# Designing a nanobody against a *Pinctada imbricata* DNA helicase

The target is a DNA 3'-5' helicase from *Pinctada imbricata*, possibly a single domain of it: MTTVNMETGDIISQILSSFRLNITIKQEQKTIIDYILNKNDVFAVLTTGFGKSLLYTLIPKIQDKITGREHTALVISPLISLIKDQKDIMEKYGLSVLSTTDSKPADLRSDLSIVFATPEAATSTKWKVALQEKTNISLIVFDEAHCISSWGIDFRPEYRNMASIQSLFDVPNLAMTATSTEYI

The starting nanobody, numbered sequentially along its chain: QVQLQESGGGLVQAGGSLRLSCAASGNTISNYNVGWYRQAPGKERELVASILSIGGTLYADSVKGRFTISRDNAKNTVYLQMNSLKPEDTAVYYCAAQEDISSEAIIYSKGAMQYWGQGTQVTVSS

A model of the two together, with the target as the first chain:
Amino acid sequence: MTTVNMETGDIISQILSSFRLNITIKQEQKTIIDYILNKNDVFAVLTTGFGKSLLYTLIPKIQDKITGREHTALVISPLISLIKDQKDIMEKYGLSVLSTTDSKPADLRSDLSIVFATPEAATSTKWKVALQEKTNISLIVFDEAHCISSWGIDFRPEYRNMASIQSLFDVPNLAMTATSTEYI
Amino acid sequence: QVQLQESGGGLVQAGGSLRLSCAASGNTISNYNVGWYRQAPGKERELVASILSIGGTLYADSVKGRFTISRDNAKNTVYLQMNSLKPEDTAVYYCAAQEDISSEAIIYSKGAMQYWGQGTQVTVSS
């Protein structure tokens, strides 16, 4: 009974319709979603304007539909202004959203689809304990995660201590960075 | 659709160097994210280094500064230069590839490699 015989594309279309969005996702977005749904960590370098926020908007709702249970994406972002902008957009879609920039750990709930956190909050003992106790985290997202250099790709300094939050949850991680098209 | 063949393994004393080769056939290696993995007896296979289709590189913390991954498109081959070898580096080393030909994104997942070589043994004696 628990197995749903629906294509991921059909599920995505239903969710986009519920958001009142008349768009078709990119094949690259679907590839990332499929990797995450198969419990694989993903590192992605995406062009500016790619629509990367749609990924962490869609994935918890897809997981809800597949399992019949509520799921939360923990989205870690180094920029408070980005957090505020994204929270406003996600609430307009009708999502249940909380941000560490304007809430307290006691405000966390199991019905949240997205929790936005600064790196500092994500390493805070109070926030980590509350996230573990009060939410159903199924995905960790690192937004603006990497610096690309001639010798390799490294996490931003702000993400230096993320192992402590990563170890609390046995869930896939999605690390994203935006770049100009000359890098692709 | 791509076939991978590792070579260059062997026995080396601690502090020594080896260069592993991953020769690709059946497709152009630059269309792939390519990783070197290793598996010691009784341990899980772990990622050592990756080179992305666009040329960016990633390294496990345990090998940074000692290992260098590179690609030669003319020879359709990816290399792992291993310097300052330690007994802890002893393992079977595998080359693996994952197709990535998008114009809008580089998408890499170390757990979703599609094609694997047969492996080459590296043994580092103390």
């Amino acid at each position: 009974m628990t197995t749903v015989n629906m294509e991921t594309g059909d599920i995505i279309s239903q969710i986009l319709s519920s958001f009142r969005l008349n768009i078709t996702i990119k094949q690259e977005q679907k590839t990332i979603i499929d990797y995450i749904l198969n419990k694989n960590d993903v590192f992605a370098v995406l062009t500016t304007g790619f629509g990367k926020s749609l990924l962490y908007t869609l994935i918890p709702k897809i997981q809800d539909k597949i399992t019949g249970r509520e799921h939360t994406a923990l989205v870690i972002s180094p920029l408070i202004s980005l957090i505020k902008d994204q929270k406003d957009i996600m609430e307009k879609y009708g999502l249940s959203v909380l941000s560490t920039t304007d809430s307290k750990p006691a405000d966390l709930r199991s019905d949240l689809s997205i929790v936005f956190a600064t790196p500092e909050a994500a390493t805070s003992t109070k926030w980590k304990v509350a996230l573990q106790e009060k939410t159903n985290i199924s995905l960790i997202v690192f937004d603006e995660a990497h610096c690309i250099s001639s010798w390799g790709i490294d996490f931003r300094p702000e993400y230096r201590n993320m192992a402590s939050i990563q170890s609390l949850f046995d869930v896939p991680n999605l690390a994203m960075t935006a770049t100009s098209t000359e890098y692709i | 659709q791509v076939q991978l063949q590792e070579s260059g393994g062997g026995l080396v004393q601690a502090g020594g160097s080896l260069r592993l080769s991953c020769a690709a056939s059946g497709n152009t290696i630059s269309n792939y994210n390519v990783g070197w993995y290793r598996q010691a007896p009784g341990k899980e296979r772990e990622l050592v280094a990756s080179i992305l289709s666009i040329g960016g590189t990633l390294y496990a913390d345990s090998v940074k500064g000692r290992f260098t991954i590179s690609r030669d498109n003319a020879k359709n081959t990816v290399y792992l230069q291993m310097n300052s070898l330690k007994p802890e580096d002893t393992a079977v080393y595998y080359c693996a590839a994952q197709e990535d030909i998008s114009s809008e994104a580089i998408i890499y997942s170390k757990g979703a490699m599609q094609y694997w070589g047969q492996g080459t043994q590296v043994t580092v004696s103390s």

All structures and binding effects here come from computation rather than measurement.

## Round 1

In the binder's CDR3, A105 packs against target E28 and F50, and A112 against target Y35. What do A105->I and A112->W do?

They are predicted to be strongly deleterious, leaving no reliable binding pose. Either larger side chain may crowd the interface.

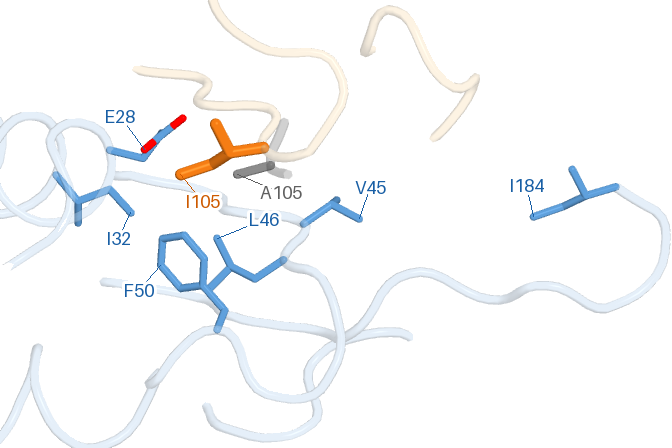
A105->I near target E28 and F50, with the old side chain gray, the new orange and target residues blue. The close-ups each come from a single predicted structure, whose polar contacts are dashed; a bond that most other predictions lack is treated as absent in the text.

## Round 2

Binder I107 nestles among target E28, T31, I32 and Y35. What if I107->V accompanies A105->I?

The variant is far inferior by the score and cannot be placed confidently. The recurrence of I105 makes crowding a suspect, though valine may also underfill the site at 107.

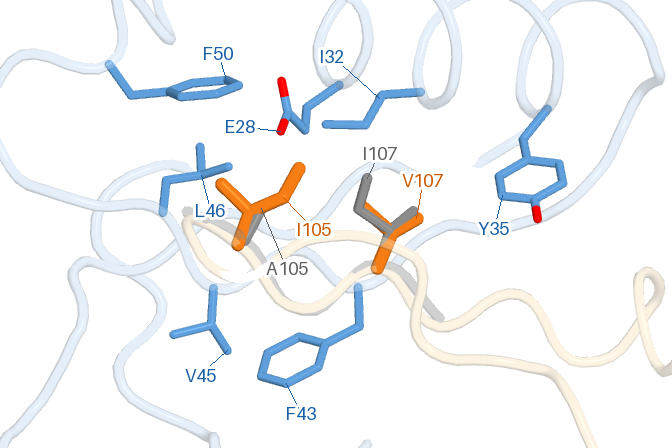
I107->V and A105->I near target E28, I32, Y35 and F50.

## Round 3

Binder E104 forms a salt bridge with target K26, lies against F50 and bonds to T47's backbone, while binder G111 grazes target N40. How do E104->V and G111->Y fare?

They are expected to reduce affinity sharply, and no dependable pose emerges. Valine cannot make the salt bridge, and tyrosine may not fit where glycine did.

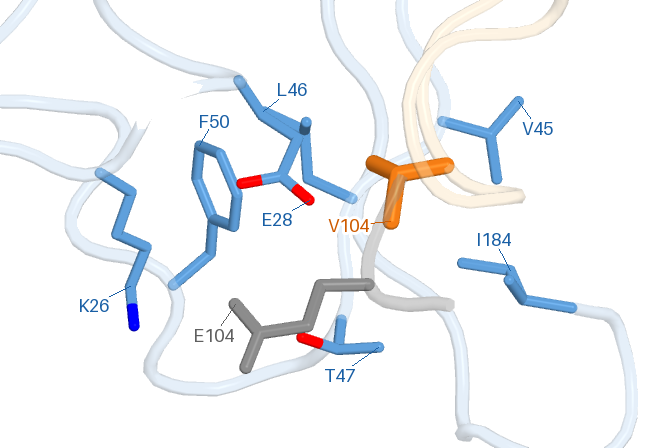
E104->V, overlaid on the earlier pose, near target K26, T47 and F50.

## Round 4

Binder S102 hydrogen-bonds to target E28, and binder I106 pairs backbones with target V45 and packs against it. What follows from S102->H and I106->V?

The pair is predicted to be beneficial and becomes the working design. H102 rests on E28 without the hydrogen bond, but the backbones of binder S103 and E104 now bond to E28, perhaps more than compensating. V106 keeps the V45 contacts, as suits a strand-favoring residue.

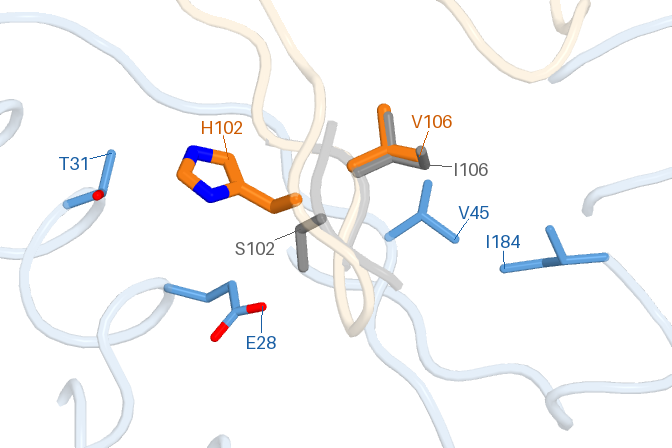
S102->H and I106->V near target E28, T31 and V45.

## Round 5

Binder Y108 lies against target F43 and pairs with its backbone. What is the effect of Y108->G with A112->S, beside target Y35?

The result is far inferior by the score, with no trustworthy pose. Glycine removes the ring and probably loosens the strand, while serine makes a nonpolar contact polar.

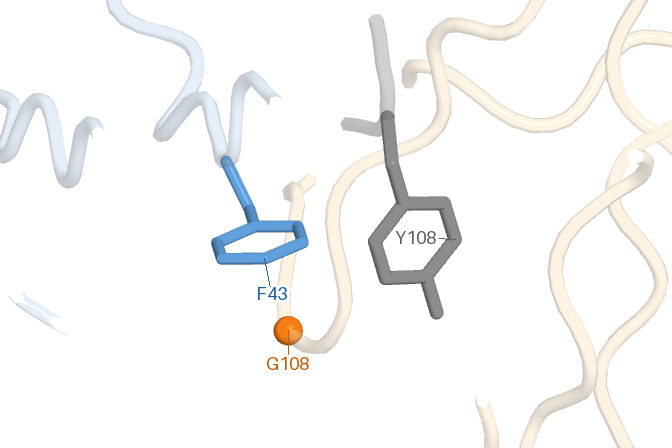
Y108->G, overlaid on the earlier pose, near target F43.

## Round 6

Binder E104 and V106 engage target K26 and V45, while binder K110 and G111 brush target D41 and N40. What comes of E104->D, V106->A, K110->Y and G111->N?

Predicted affinity falls steeply and the pose becomes uncertain. Aspartate may not reach K26, and alanine offers less packing, but four mutations obscure the cause.

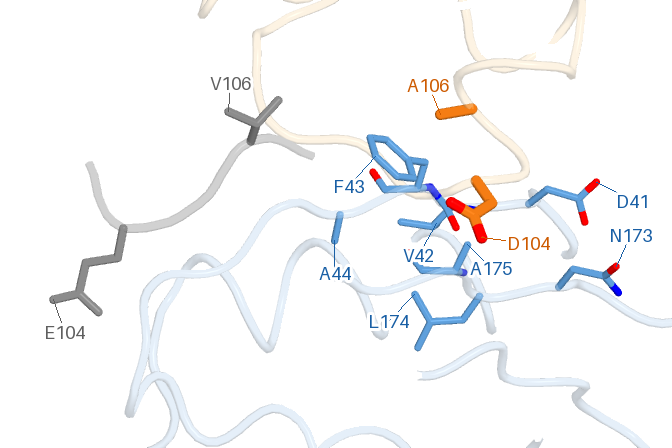
E104->D and V106->A, overlaid on the earlier pose, with target D41, V42, F43 and A44.

## Round 7

Binder I54, in CDR2, now has no steady target contact, and Y108 sits on target F43. How do I54->L and Y108->F compare?

They are predicted to be strongly deleterious. The pose shifts: L54 reaches target Y183, and F108 keeps only its backbone bond. Binder L52 leaves F43, and T57 and L58 leave target I153. New contacts from binder L47 and L58 apparently do not compensate.

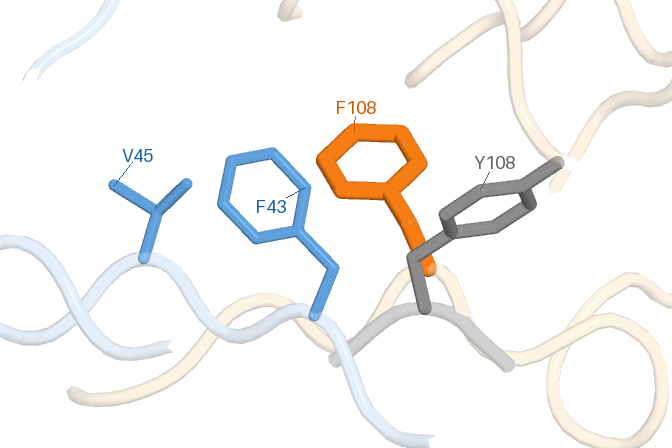
Y108->F near target F43 and V45.

## Round 8

Binder G56 skims target I153, and A105 meets target E28 and F50. What happens with G56->L and A105->T?

The pair is predicted to be neutral, so the working design stands. In a shifted pose, L56 packs against target F43 and Y183, while T105 makes only glancing contacts. Losing the K26 salt bridge and backbone bonds from binder T57 and S103 may offset the added packing.

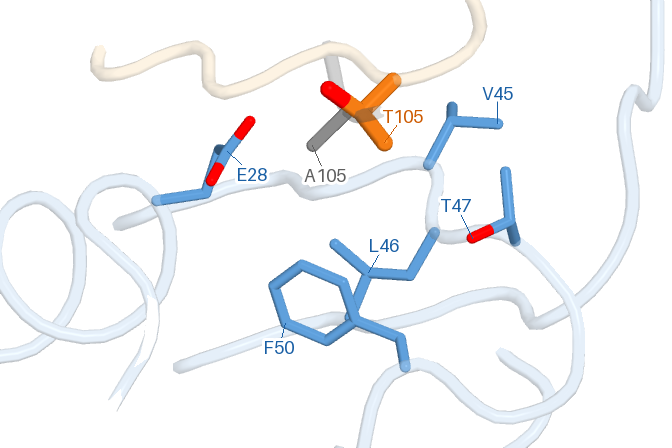
A105->T near target E28, V45, L46 and T47.

## Round 9

Binder L58 leans on target I153, and Y108 on target F43. Where do L58->W and Y108->M lead?

They are expected to reduce affinity greatly, with no convincing pose. Tryptophan may be too bulky, or flexible methionine a poor substitute for a flat ring.

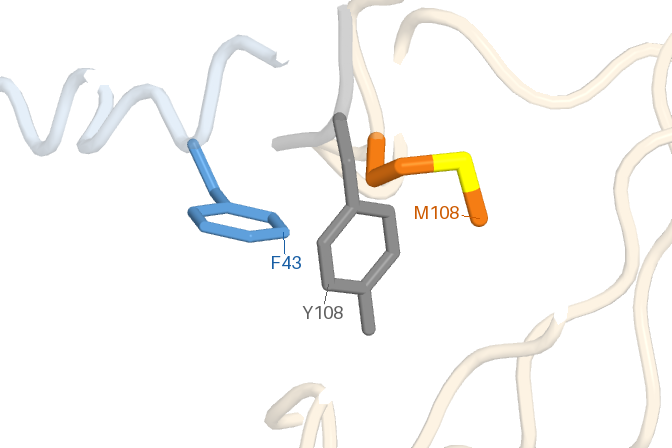
Y108->M near target F43.

## Round 10

Binder S103 bonds to target E28 through its backbone, and A112 touches target Y35. What about S103->M and A112->L?

By the score, the variant is far inferior, and its placement is unresolved. Methionine could in principle keep a backbone bond, so added bulk at either site is a plausible cause.

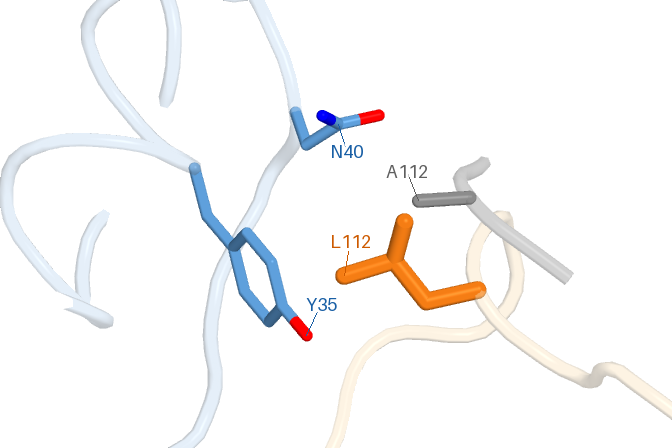
A112->L near target Y35 and N40.

## Round 11

Binder A105 contacts target E28 and F50, while K110 just reaches target D41. What do A105->G and K110->E bring?

They are predicted to be neutral and are not kept. G105 only grazes target V45 and L46, E110 has no lasting contact, and binder E104 gains packing on E28. Neither original side chain appears essential.

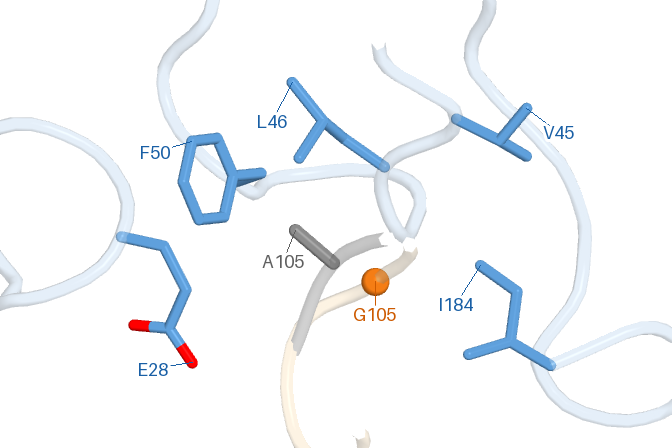
A105->G near target E28, V45, L46 and F50.

## Round 12

Binder I107 sits against the target helix bearing I32 and Y35, and Y108 against target F43. How does I107->S with Y108->W perform?

The combination is predicted to be severely deleterious, yielding no credible pose. Serine probably leaves a hydrophobic site unfilled, and tryptophan may be oversized.

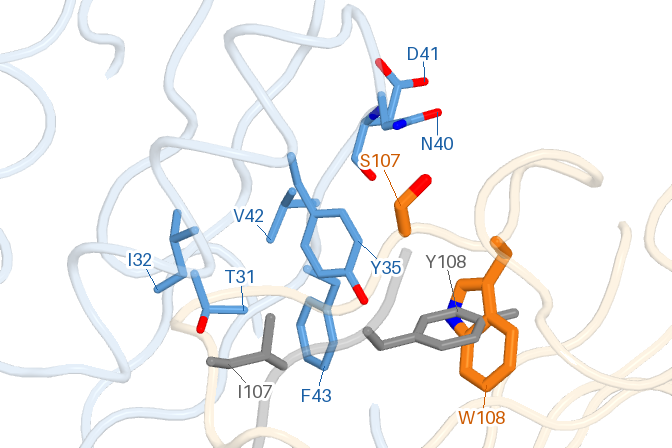
I107->S and Y108->W, overlaid on the earlier pose, near target I32, Y35 and F43.

## Round 13

Binder G56 lightly contacts target I153, and Y108 covers target F43. What results from G56->I and Y108->F?

The pair is expected to enhance affinity and becomes the working design. I56 packs against target V45 and F108 retains both packing and backbone pairing with F43, although binder T57 loses its bond to I153. Extra hydrophobic cover may explain the gain. The tyrosine hydroxyl seems dispensable, which casts suspicion on I54->L in round 7.

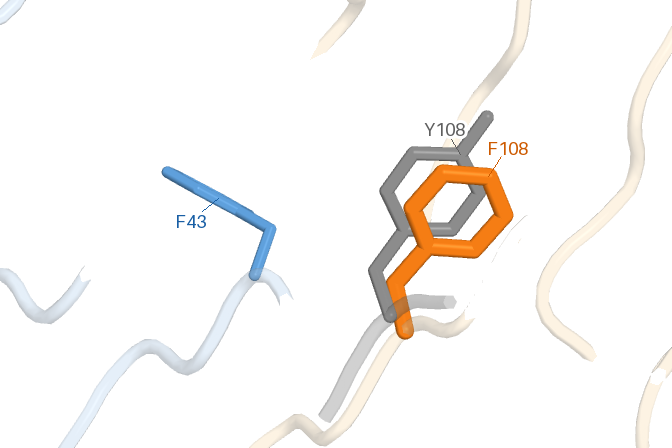
Y108->F beside target F43.

## Round 14

Binder V106 pairs with target V45, I107 and S109 touch target Y35, S109 bonds to target D41's backbone, and G111 grazes target N40. What do V106->D, I107->N, S109->R and G111->W produce?

The variant is far inferior by the score and lacks a reliable pose. Polar groups at hydrophobic sites and bulk at small ones could each be responsible.

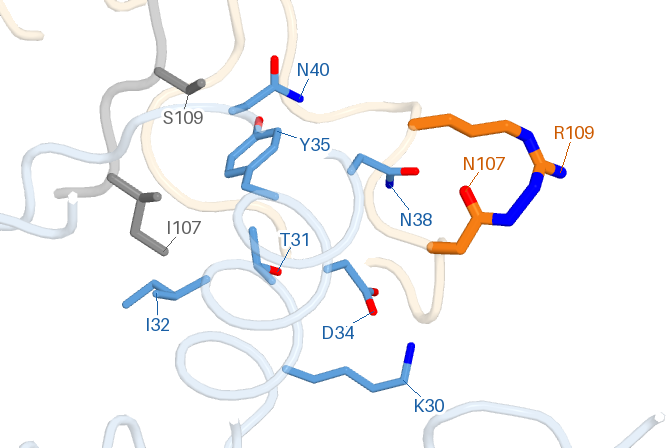
I107->N and S109->R, overlaid on the earlier pose, near target T31, I32 and Y35.

## Round 15

Binder E104 holds the salt bridge to target K26, and F108 packs against target F43. What follows from E104->R and F108->K?

They are expected to reduce affinity drastically, and the pose is undetermined. Arginine would likely repel K26, while lysine brings charge to an aromatic contact.

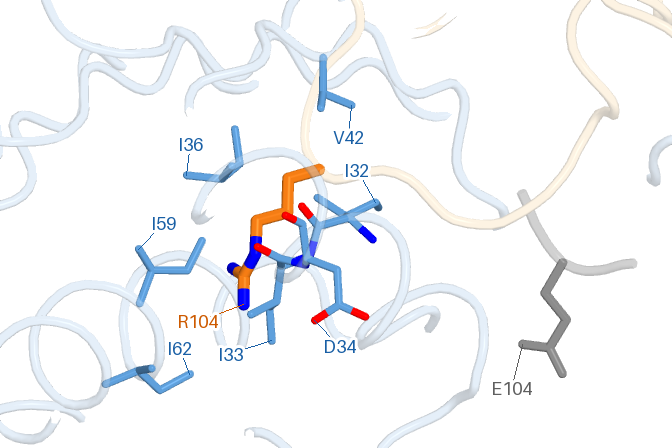
E104->R, overlaid on the earlier pose, with target I32, I33, D34 and I36.

## Round 16

Binder H102 rests on target E28 and T31, and F108 on target F43. How do H102->S and F108->S fare?

They are predicted to be highly deleterious, with no dependable placement. The starting design docked with S102, so losing the ring at 108 is the likelier cause.

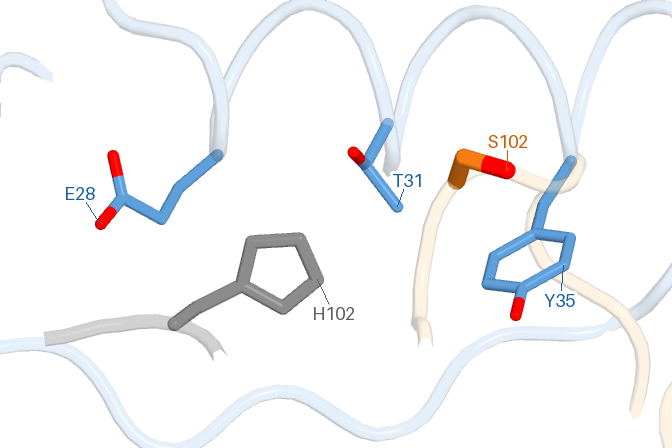
H102->S, overlaid on the earlier pose, near target E28, T31 and Y35.

## Round 17

Binder Q98 hydrogen-bonds to target Y35 and A112 packs against it, while D100 and Q114 have no steady target contact. What do Q98->L, D100->N, A112->V and Q114->D do?

The set is superior by the score and is kept. V112 packs against Y35, L98 only brushes it, and D114 makes no steady contact. N100 grazes target I184, against which binder V106 now packs. Valine may fit Y35 more snugly, but the contacts do not clearly explain the gain.

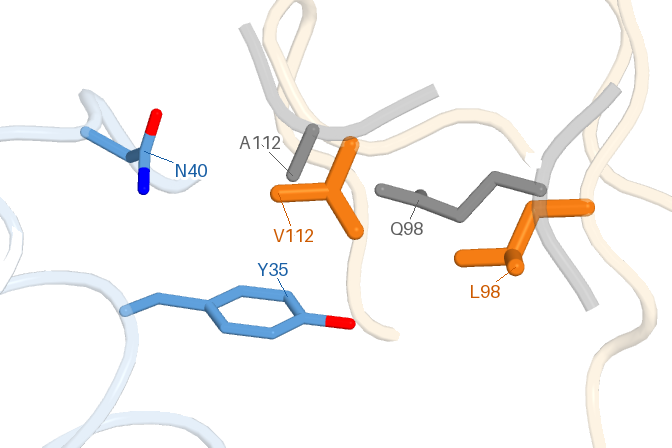
A112->V and Q98->L near target Y35 and N40.

## What this target wants from a binder

The best design combines rounds 4, 13 and 17. It is far superior to the start by the score, with a confidently predicted interface: QVQLQESGGGLVQAGGSLRLSCAASGNTISNYNVGWYRQAPGKERELVASILSIGITLYADSVKGRFTISRDNAKNTVYLQMNSLKPEDTAVYYCAALENIHSEAVIFSKGVMDYWGQGTQVTVSS

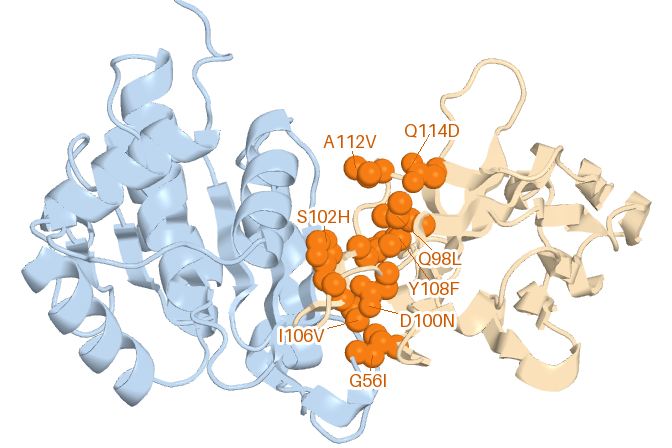
The final complex, with the target pale blue, the binder pale orange and mutated side chains as orange spheres.

The predictions favor a CDR3 that pairs backbones with target T47, V45 and F43 through binder positions 104, 106 and 108. They favor glutamate at 104 for target K26, a branched hydrophobe at 106, isoleucine at 107 for the target helix, and phenylalanine or tyrosine at 108. Binder H102 and S103 engage target E28, S109 and a compact alanine or valine at 112 meet target Y35, and CDR2 hydrophobes cover target F43 and V45.

The predictions disfavor replacing E104, putting polar residues at 107, removing the ring at 108, and adding much bulk at 105 or 112. Because every round combined mutations, these single-position preferences remain inferences.